Researcher: The target is a Cyanophyceae HAD-superfamily hydrolase, subfamily IA, variant 1: MTPSVIFLDAVGTLFGVRGTVGEIYGRFAAQAGVTVDAQRLNQAFIESFFAAPKAAFPGVVPPDLYKQELLWWKAVAARAFQDVGAFSAFTDFDAFFQILFDHFATPEPWFVYPEVPQVLQEWQQQGIRLGVVSNFDSRLHPVLAALELRDYFETVTSSTEVGAAKPESQVFLAALAKHQIAADGAWHIGDSWQDDYQGAEQAGLRGVWLNRSGKSPPGPTHTEISDLSRLALTPQ

The starting design is a 116-residue nanobody: QLQLVESGGGLVQAGGSLRLSCTASGSTTTMGWFRQGPGKEREFVAYIVTKYGIIYYADSVKGRFTISRDNAKNTLYLQMNSLKSEDTAVYYCAAVTLRNLDEYVWGKGTRVTVSS

This is the structural model for those sequences.
């Protein structure tokens, strides 16, 4: 079975964070004169991120999108530093956070999984069209370019630009519309069982769960791979 | 206070081209073009996130209009090709600064008229 289009998640699928977010936040905080334990900061970041409202911004038009993204992330970061007792130590948190926000738009905090470039090239050579569908902000565009991944993808669909996040069908439907293809002609591959696998299945795409860590599946899963090179396609 | 000065508007024949310019007196987070046609509300045309070069276009102009920026001159451009009568409007440059993300700063506008 060979799809016309493969959609891929970004973080955890194409590229990952070098070390942890807490380590990165901690290093930049230290440069601003604020000392925090990286492990505690990472845990506070995770809790802040998952407690936050979705970064999807329904109804926000493109000119306002950057503001919403910046403020959303600043709030996540501020809460993390508040929770570890370090927020009041900043002289100018807004200036600090802008530096941090810009850093994640560069290649430095990211690494590309080793099989990714070759697998994407092989799929293109088989005539498979490629797109990205990610719960990510508009910085996804410069990040993909900086990691030298952008040119593989015909389309990039981010949750903040659509106004809806995986597992909601709307984000998958927006990606399908850009390719002018029905859901049964497309596959979606991602590392989140709920957002990627289940979300894709509910939207009518074929879901592929990318289980890099070897966790047990949370529910029935017809297609599970340990890395992208393990996906079985029928030659065309 | 940030100042924005537009130029380049005028009368042009349908199918023709124009290039609008907008010079900013200071730093911006984002810059873009809006337009207001006769009896209509002001609408988004094209927008750039200044630092990252992330560009957005309204569907009605995609493929015909190109936004670009000269960072050294602090100047935003809108290249308008394949102009249509419905592109007739006053075109406004708009920008947001990091110090005030809630408020657009607007230029005075430049008129574009597309004749048949």
């Amino acid at each position: 079975m060979t799809p016309s289009v493969i959609f891929l998640d970004a973080v955890g699928t194409l590229f990952g964070v070098r070390g942890t977010v807490g380590e990165i936040y901690g290093r930049f905080a230290a440069q601003a004169g604020v000392t925090v334990d990286a492990q505690r900061l990472n845990q506070a970041f995770i809790e802040s991120f998952f407690a936050a409202p979705k970064a999807a911004f329904p109804g926000v038009v493109p000119p306002d999108l950057y503001k919403q993204e910046l403020l959303w992330w600043k709030a996540v970061a501020a809460r993390a530093f508040q929770d570890v007792g370090a927020f009041s130590a900043f002289t100018d948190f807004d200036a600090f956070f802008q530096i941090l926000f810009d850093h994640f738009a560069t290649p430095e905090p990211w690494f590309v999984y080793p099989e990714v470039p070759q697998v994407l090239q092989e799929w293109q050579q088989q005539g498979i069209r490629l797109g990205v569908v990610s719960n990510f902000d508009s910085r996804l565009h410069p990040v993909l370019a900086a990691l030298e991944l952008r040119d593989y993808f015909e389309t990039v669909t981010s949750s903040t630009e659509v106004g809806a996040a995986k597992p909601e069908s709307q984000v998958f439907l927006a990606a399908l519309a850009k390719h002018q293809i029905a859901a049964d002609g497309a596959w979606h591959i991602g590392d989140s069982w709920q957002d990627d696998y289940q979300g894709a299945e509910q939207a009518g795409l074929r879901g592929v769960w990318l289980n890099r860590s070897g966790k047990s599946p949370p529910g029935p899963t017809h297609t599970e791979i340990s890395d992208l090179s393990r996906l079985a396609l029928t030659p065309q | 206070q940030l100042q924005l000065v537009e130029s380049g508007g005028g009368l042009v024949q349908a199918g023709g081209s124009l290039r609008l310019s907008c010079t900013a007196s200071g730093s911006t987070t984002t810059m873009g073009w809006f337009r207001q046609g006769p009896g209509k509300e002001r609408e988004f045309v094209a927008y750039i996130v200044t630092k990252y070069g992330i560009i957005y276009y309204a569907d009605s102009v995609k493929g015909r209009f190109t936004i670009s920026r000269d960072n050294a001159k602090n100047t935003l451009y809108l290249q308008m090709n394949s102009l249509k009568s419905e592109d007739t409007a006053v075109y406004y440059c708009a920008a947001v600064t990091l110090r005030n993300l809630d408020e657009y700063v607007w230029g005075k506008g430049t008129r574009v008229t597309v004749s048949s």

How does it sit?

Modeller: Every structure and binding effect here is computed, not measured. Numbering runs sequentially along each chain, without an antibody scheme.

The nanobody lies against a helical surface. Its framework residues F34, F44 and Y47 gather around target P63, while its T29, T30, V49 and Y52 meet target Y66. The CDR2 region also reaches target D102, R139, P142 and E161, and CDR3 meets target D64, K67 and Q98. This is our initial working design, and each mutant is compared with the working design it comes from.

Researcher: What does V49L do, at the start of CDR2?

Modeller: The modelled interaction gets weaker. Leucine rests against target Y66 as valine does, but binder Y52 loses its packing with target F101 and D102. The longer side chain may displace the neighbouring loop.

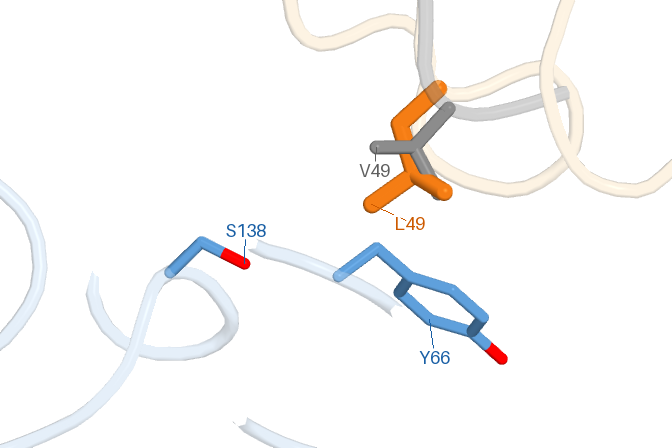
V49L near target Y66 and S138, with the old side chain gray, the new one orange and target residues blue. Each close-up shows one of several predicted models, with close polar atoms joined by dashes; a bond that most other predictions lack is treated as absent in the text.

Researcher: And I54Y, further along CDR2?

Modeller: The modelled interface deteriorates sharply. Isoleucine fits against target S138 and P142, whereas the mutant cannot be placed reliably. A large ring may not fit that space.

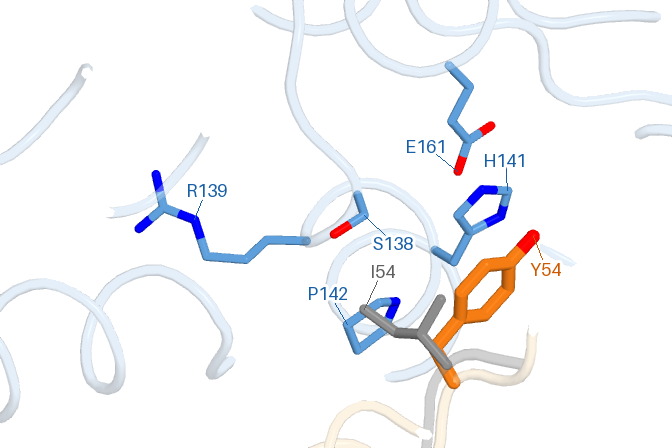
I54Y beside target S138, H141 and P142.

Researcher: What about Y52K, in the same loop?

Modeller: It makes the modelled interaction much weaker. Tyrosine lies against target Y66, F101, D102, A105 and R139 and hydrogen-bonds to that aspartate. With lysine, no dependable pose emerges. A positive charge probably suits this partly nonpolar patch poorly, especially beside an arginine.

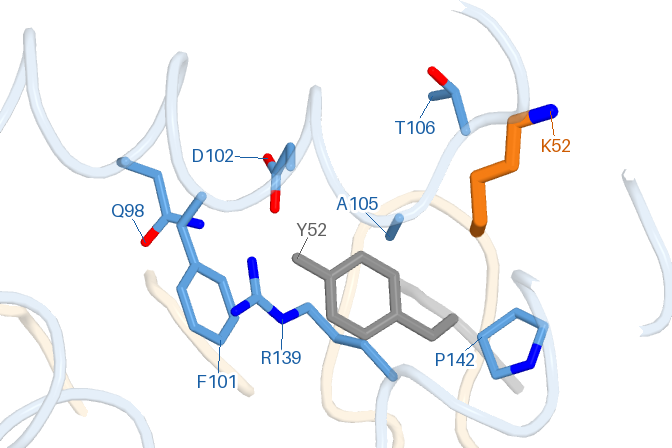
Y52K among target F101, D102, A105 and R139.

Researcher: How does D102W+Y104K fare in the binder's CDR3?

Modeller: The modelled interface deteriorates greatly. The edits remove binder D102's salt bridge to target K67 and a tyrosine that touches target P63 and hydrogen-bonds to target D64. The mutant's placement is uncertain, and neither edit can be blamed alone.

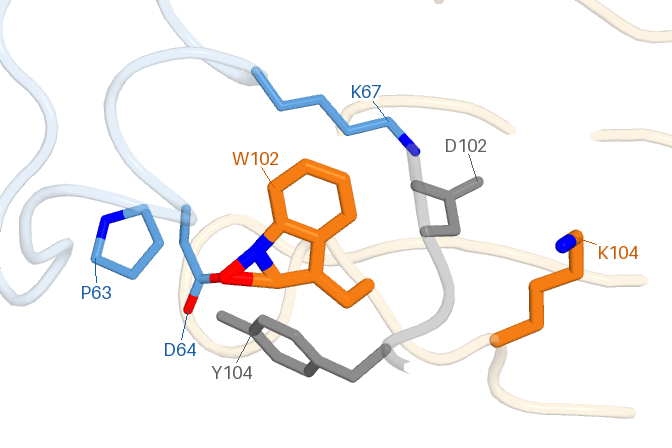
Binder D102W+Y104K near target P63, D64 and K67.

Researcher: And T29I+L101Y, in CDR1 and CDR3?

Modeller: Together they leave the modelled interaction far weaker. Binder T29 meets target Y66 and binder L101 meets target K67 and L71, but the mutant has no trustworthy pose. Both edits add bulk, so crowding at either site is plausible.

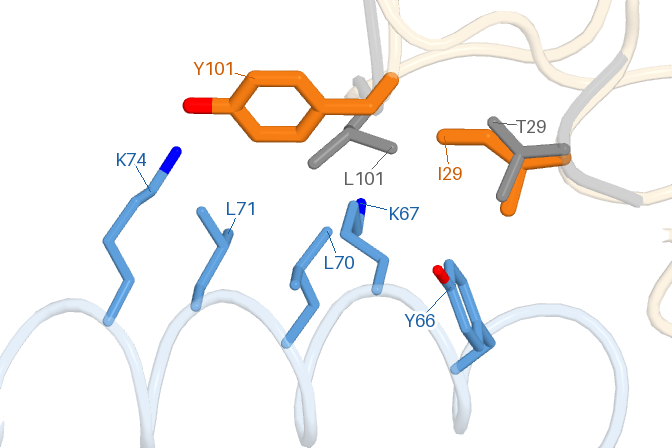
T29I+L101Y laid onto the earlier design's pose, near target Y66, K67 and L71.

Researcher: What happens with K51T+Y104N, in CDR2 and CDR3?

Modeller: The modelled interaction gets weaker. Neither new residue keeps a stable contact, so the salt bridge to target D102 goes, along with the tyrosine's contacts with target P63 and D64. Binder Y52 also leaves target F101, and binder L101 leaves target K67. A new hydrogen bond from binder Y47 to the backbone of target Y66 apparently fails to compensate.

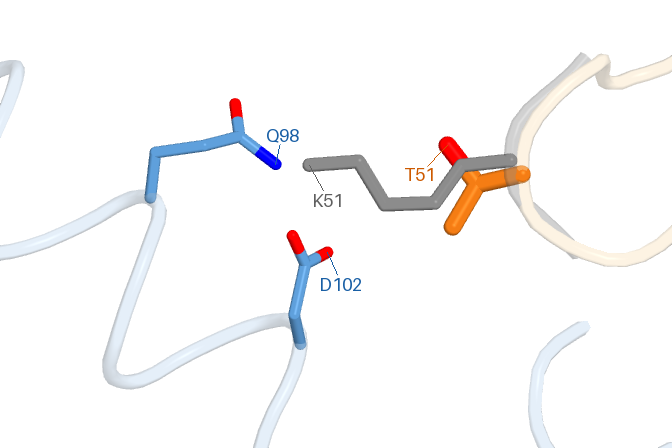
K51T near target Q98 and D102.

Researcher: What does T29H do by itself?

Modeller: It causes a large deterioration of the modelled interface. Threonine sits against target Y66, while the histidine mutant finds no reliable placement. The ring may be too bulky here.

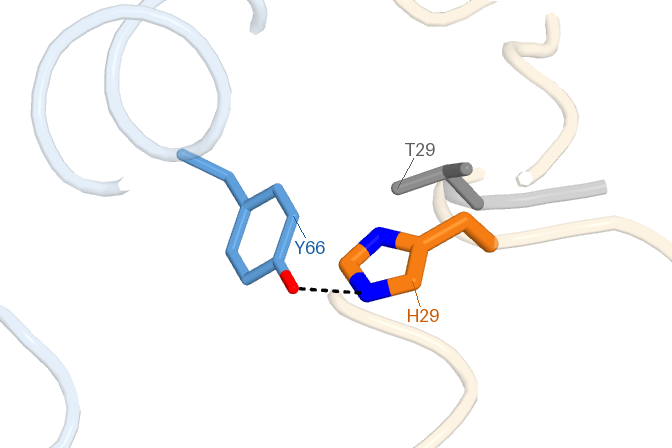
T29H beside target Y66.

Researcher: And V96R, early in CDR3?

Modeller: The modelled interaction gets stronger, and this mutant becomes the working design. Valine makes no lasting contact, but arginine hydrogen-bonds to the backbone of target P63 and forms a salt bridge with target D64. Binder L101 also gains contact with target Y66. The longer side chain seems to reach a surface that valine cannot.

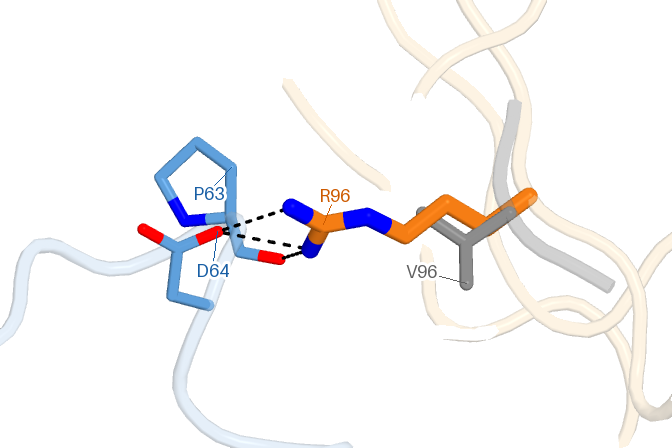
V96R near target P63 and D64.

Researcher: What about Y47T, in the framework?

Modeller: The modelled interface holds about level, so the edit is not kept. Tyrosine rests on target P63, while threonine only grazes target P62 and P63.

Elsewhere, binder L101 trades target Y66 for L70, binder T30 loses target Y66, and binder Y104 gains a hydrogen bond to the backbone of target P63. Binder R96 also comes near the like-charged target K67. These gains and losses may cancel.

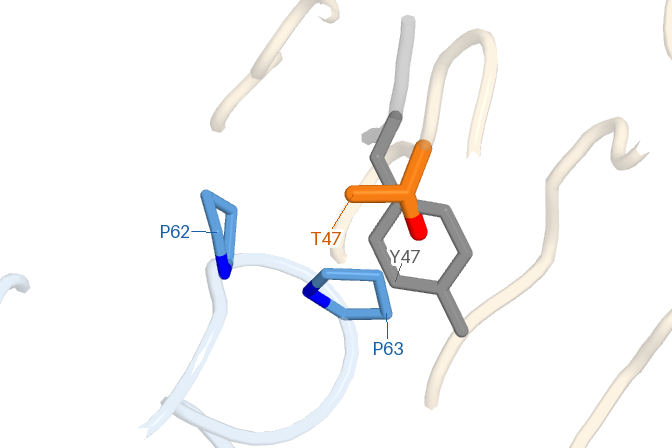
Y47T beside target P62 and P63.

Researcher: And Y56G, at the far edge of CDR2?

Modeller: The modelled interaction becomes much weaker. In the working design, the ring covers target P62, L65 and E161, with a hydrogen bond to that glutamate. Glycine has no side chain to do either job and may loosen the backbone too. No convincing pose remains.

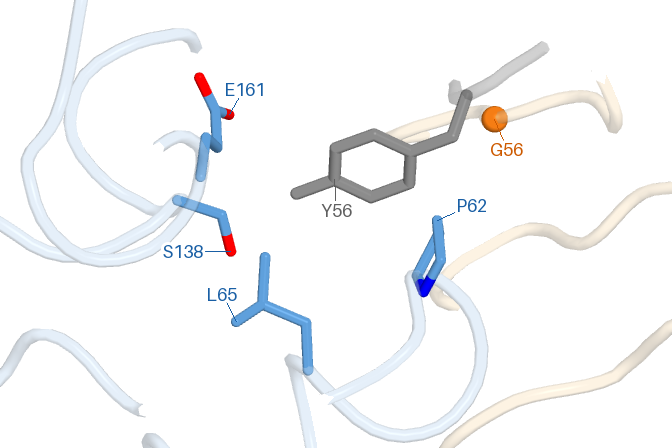
Y56G near target P62, L65 and E161.

Researcher: How about T30W, in CDR1?

Modeller: The modelled interface deteriorates severely. Threonine touches target Y66, and with tryptophan the binder's position becomes uncertain. Several binder residues already share that tyrosine, probably leaving little room for an indole.

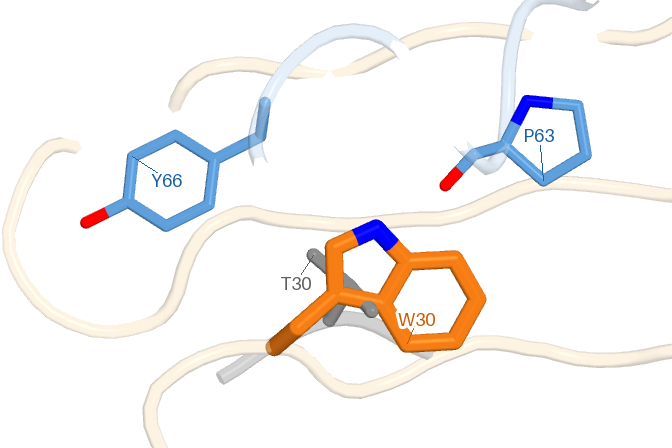
T30W near target P63 and Y66.

Researcher: What does T50I do in CDR2?

Modeller: The modelled interaction is essentially unchanged, and T50 stays. Neither side chain engages the target consistently, which probably explains the indifference.

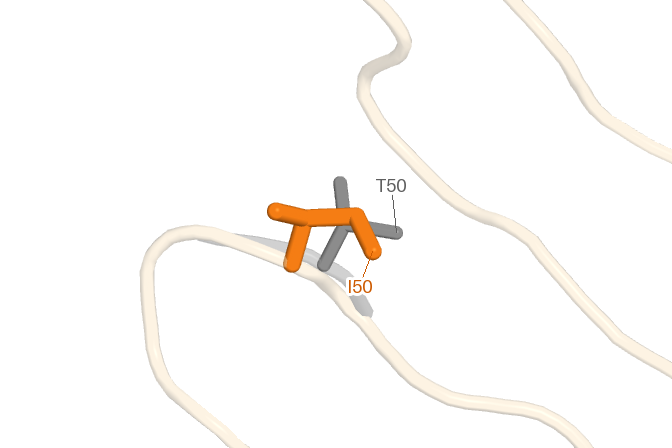
T50I, with no target residue close enough to draw.

Researcher: And Y47F+Y52M?

Modeller: The modelled interface comes out about the same, so neither edit is carried forward. Phenylalanine keeps the contact with target P63. Methionine keeps those with target F101, A105 and R139 but loses the hydrogen bond to target D102. Binder F34 and L101 also lose target P63 and Y66, respectively. Set beside Y52K, this suggests that uncharged packing at position 52 matters more than the hydroxyl, though the paired edit limits that inference.

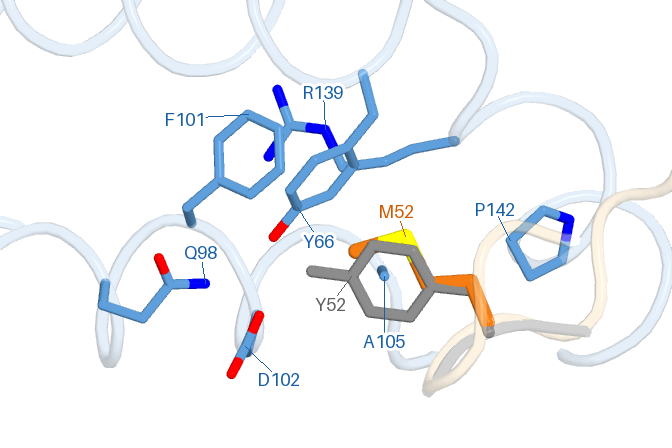
Y52M among target F101, D102, A105 and R139.

Researcher: What comes of L98E, in CDR3?

Modeller: The modelled interface improves, and the edit joins V96R in the working design. Both leucine and glutamate lie against target Q98, so the contacts do not explain the gain. A polar side chain may simply be a better neighbour for glutamine.

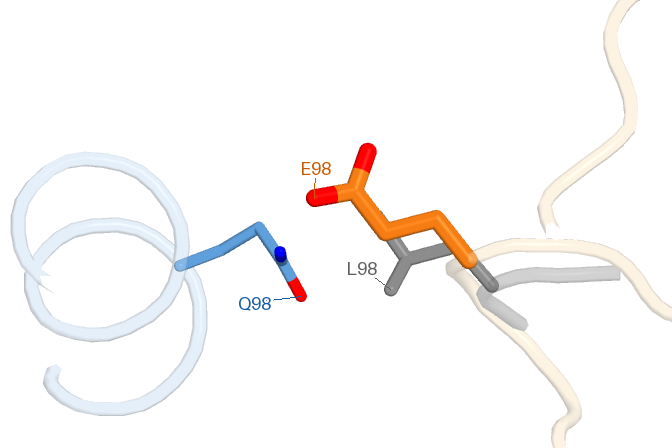
Binder L98E beside target Q98.

Researcher: And T29V+Y104H?

Modeller: This pair makes the modelled interaction stronger, and both edits enter the working design. Valine keeps threonine's contact with target Y66 and is similar in size but nonpolar, which may suit the ring. Binder Y104 by now only brushes target P63 and D64, and histidine brushes just P63. The contacts change little, and neither edit can take the credit alone.

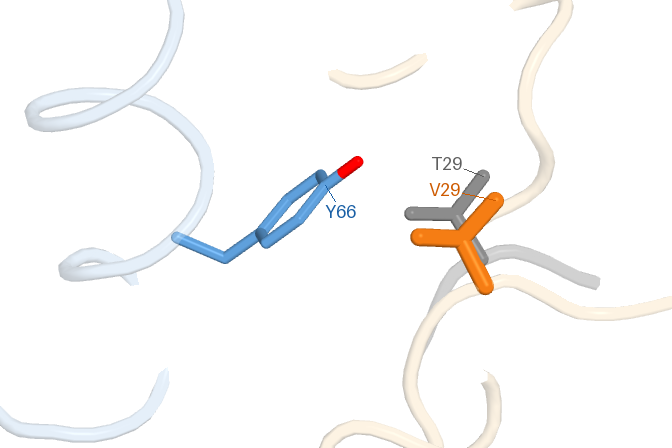
T29V beside target Y66.

Researcher: What about R96H?

Modeller: The modelled interaction stays much the same, and arginine is retained. Histidine gives up the salt bridge to target D64 and the hydrogen bond to target P63, only skimming that proline. Those bonds therefore seem dispensable in this background, and they may not be the whole reason for the V96R gain.

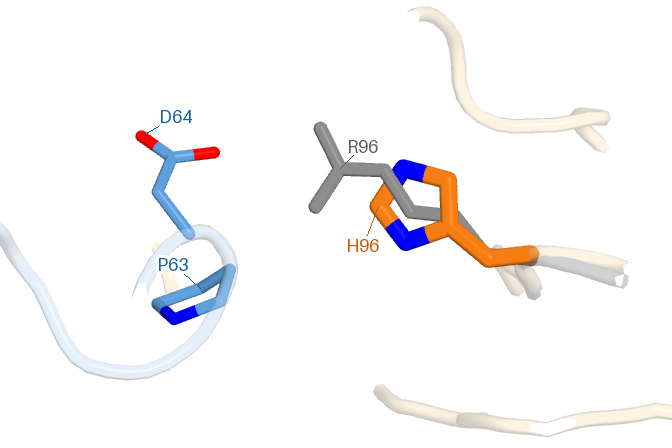
R96H near target P63 and D64.

Researcher: And K51Y, back in CDR2?

Modeller: The modelled interaction gets far weaker. Tyrosine still touches target D102 but cannot form lysine's salt bridge. Charge pairing appears to matter more than contact alone here, which also fits K51T+Y104N.

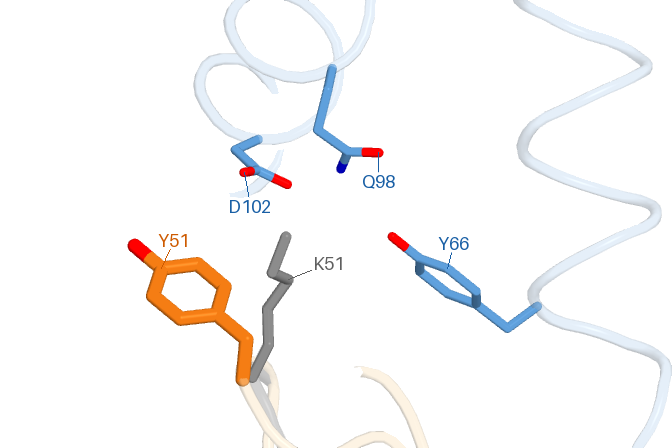
K51Y near target Y66, Q98 and D102.

Researcher: Which design comes out best overall?

Modeller: The one carrying T29V+V96R+L98E+Y104H. Its modelled interface is greatly improved over the start and is predicted with confidence: QLQLVESGGGLVQAGGSLRLSCTASGSTVTMGWFRQGPGKEREFVAYIVTKYGIIYYADSVKGRFTISRDNAKNTLYLQMNSLKSEDTAVYYCAARTERNLDEHVWGKGTRVTVSS

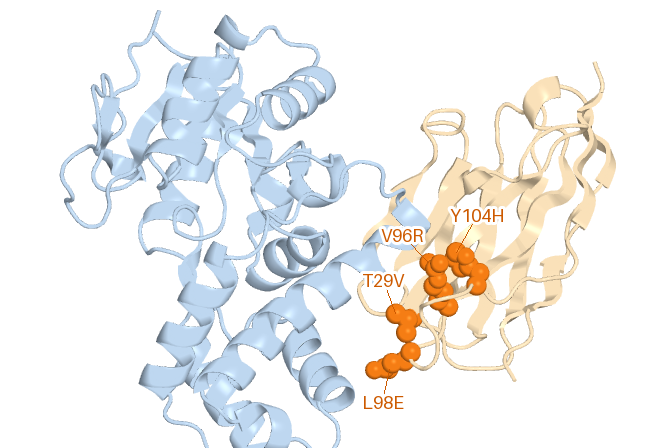
The whole final complex, with the target pale blue, the binder pale orange and side chains that differ from the start as orange spheres.

Researcher: So what does this target want from a binder?

Modeller: The predictions favor aromatic framework residues around target P63, although binder position 47 is tolerant, and compact side chains at binder positions 29, 30 and 49 around target Y66. In and beside CDR2, they favor lysine at 51 to pair with target D102, a sizeable uncharged residue at 52, isoleucine at 54 against target P142, and tyrosine at 56 spanning target P62 and E161.

In CDR3, they favor arginine or histidine at 96 and glutamate at 98, with binder L101 and D102 kept beside target K67. The evidence for those last two, and for binder V29 and H104, comes only from paired edits.

They disfavor extra bulk at binder positions 29, 30, 49 and 54, lysine at 52, removing the side chain at 56, and giving up the positive charge at 51.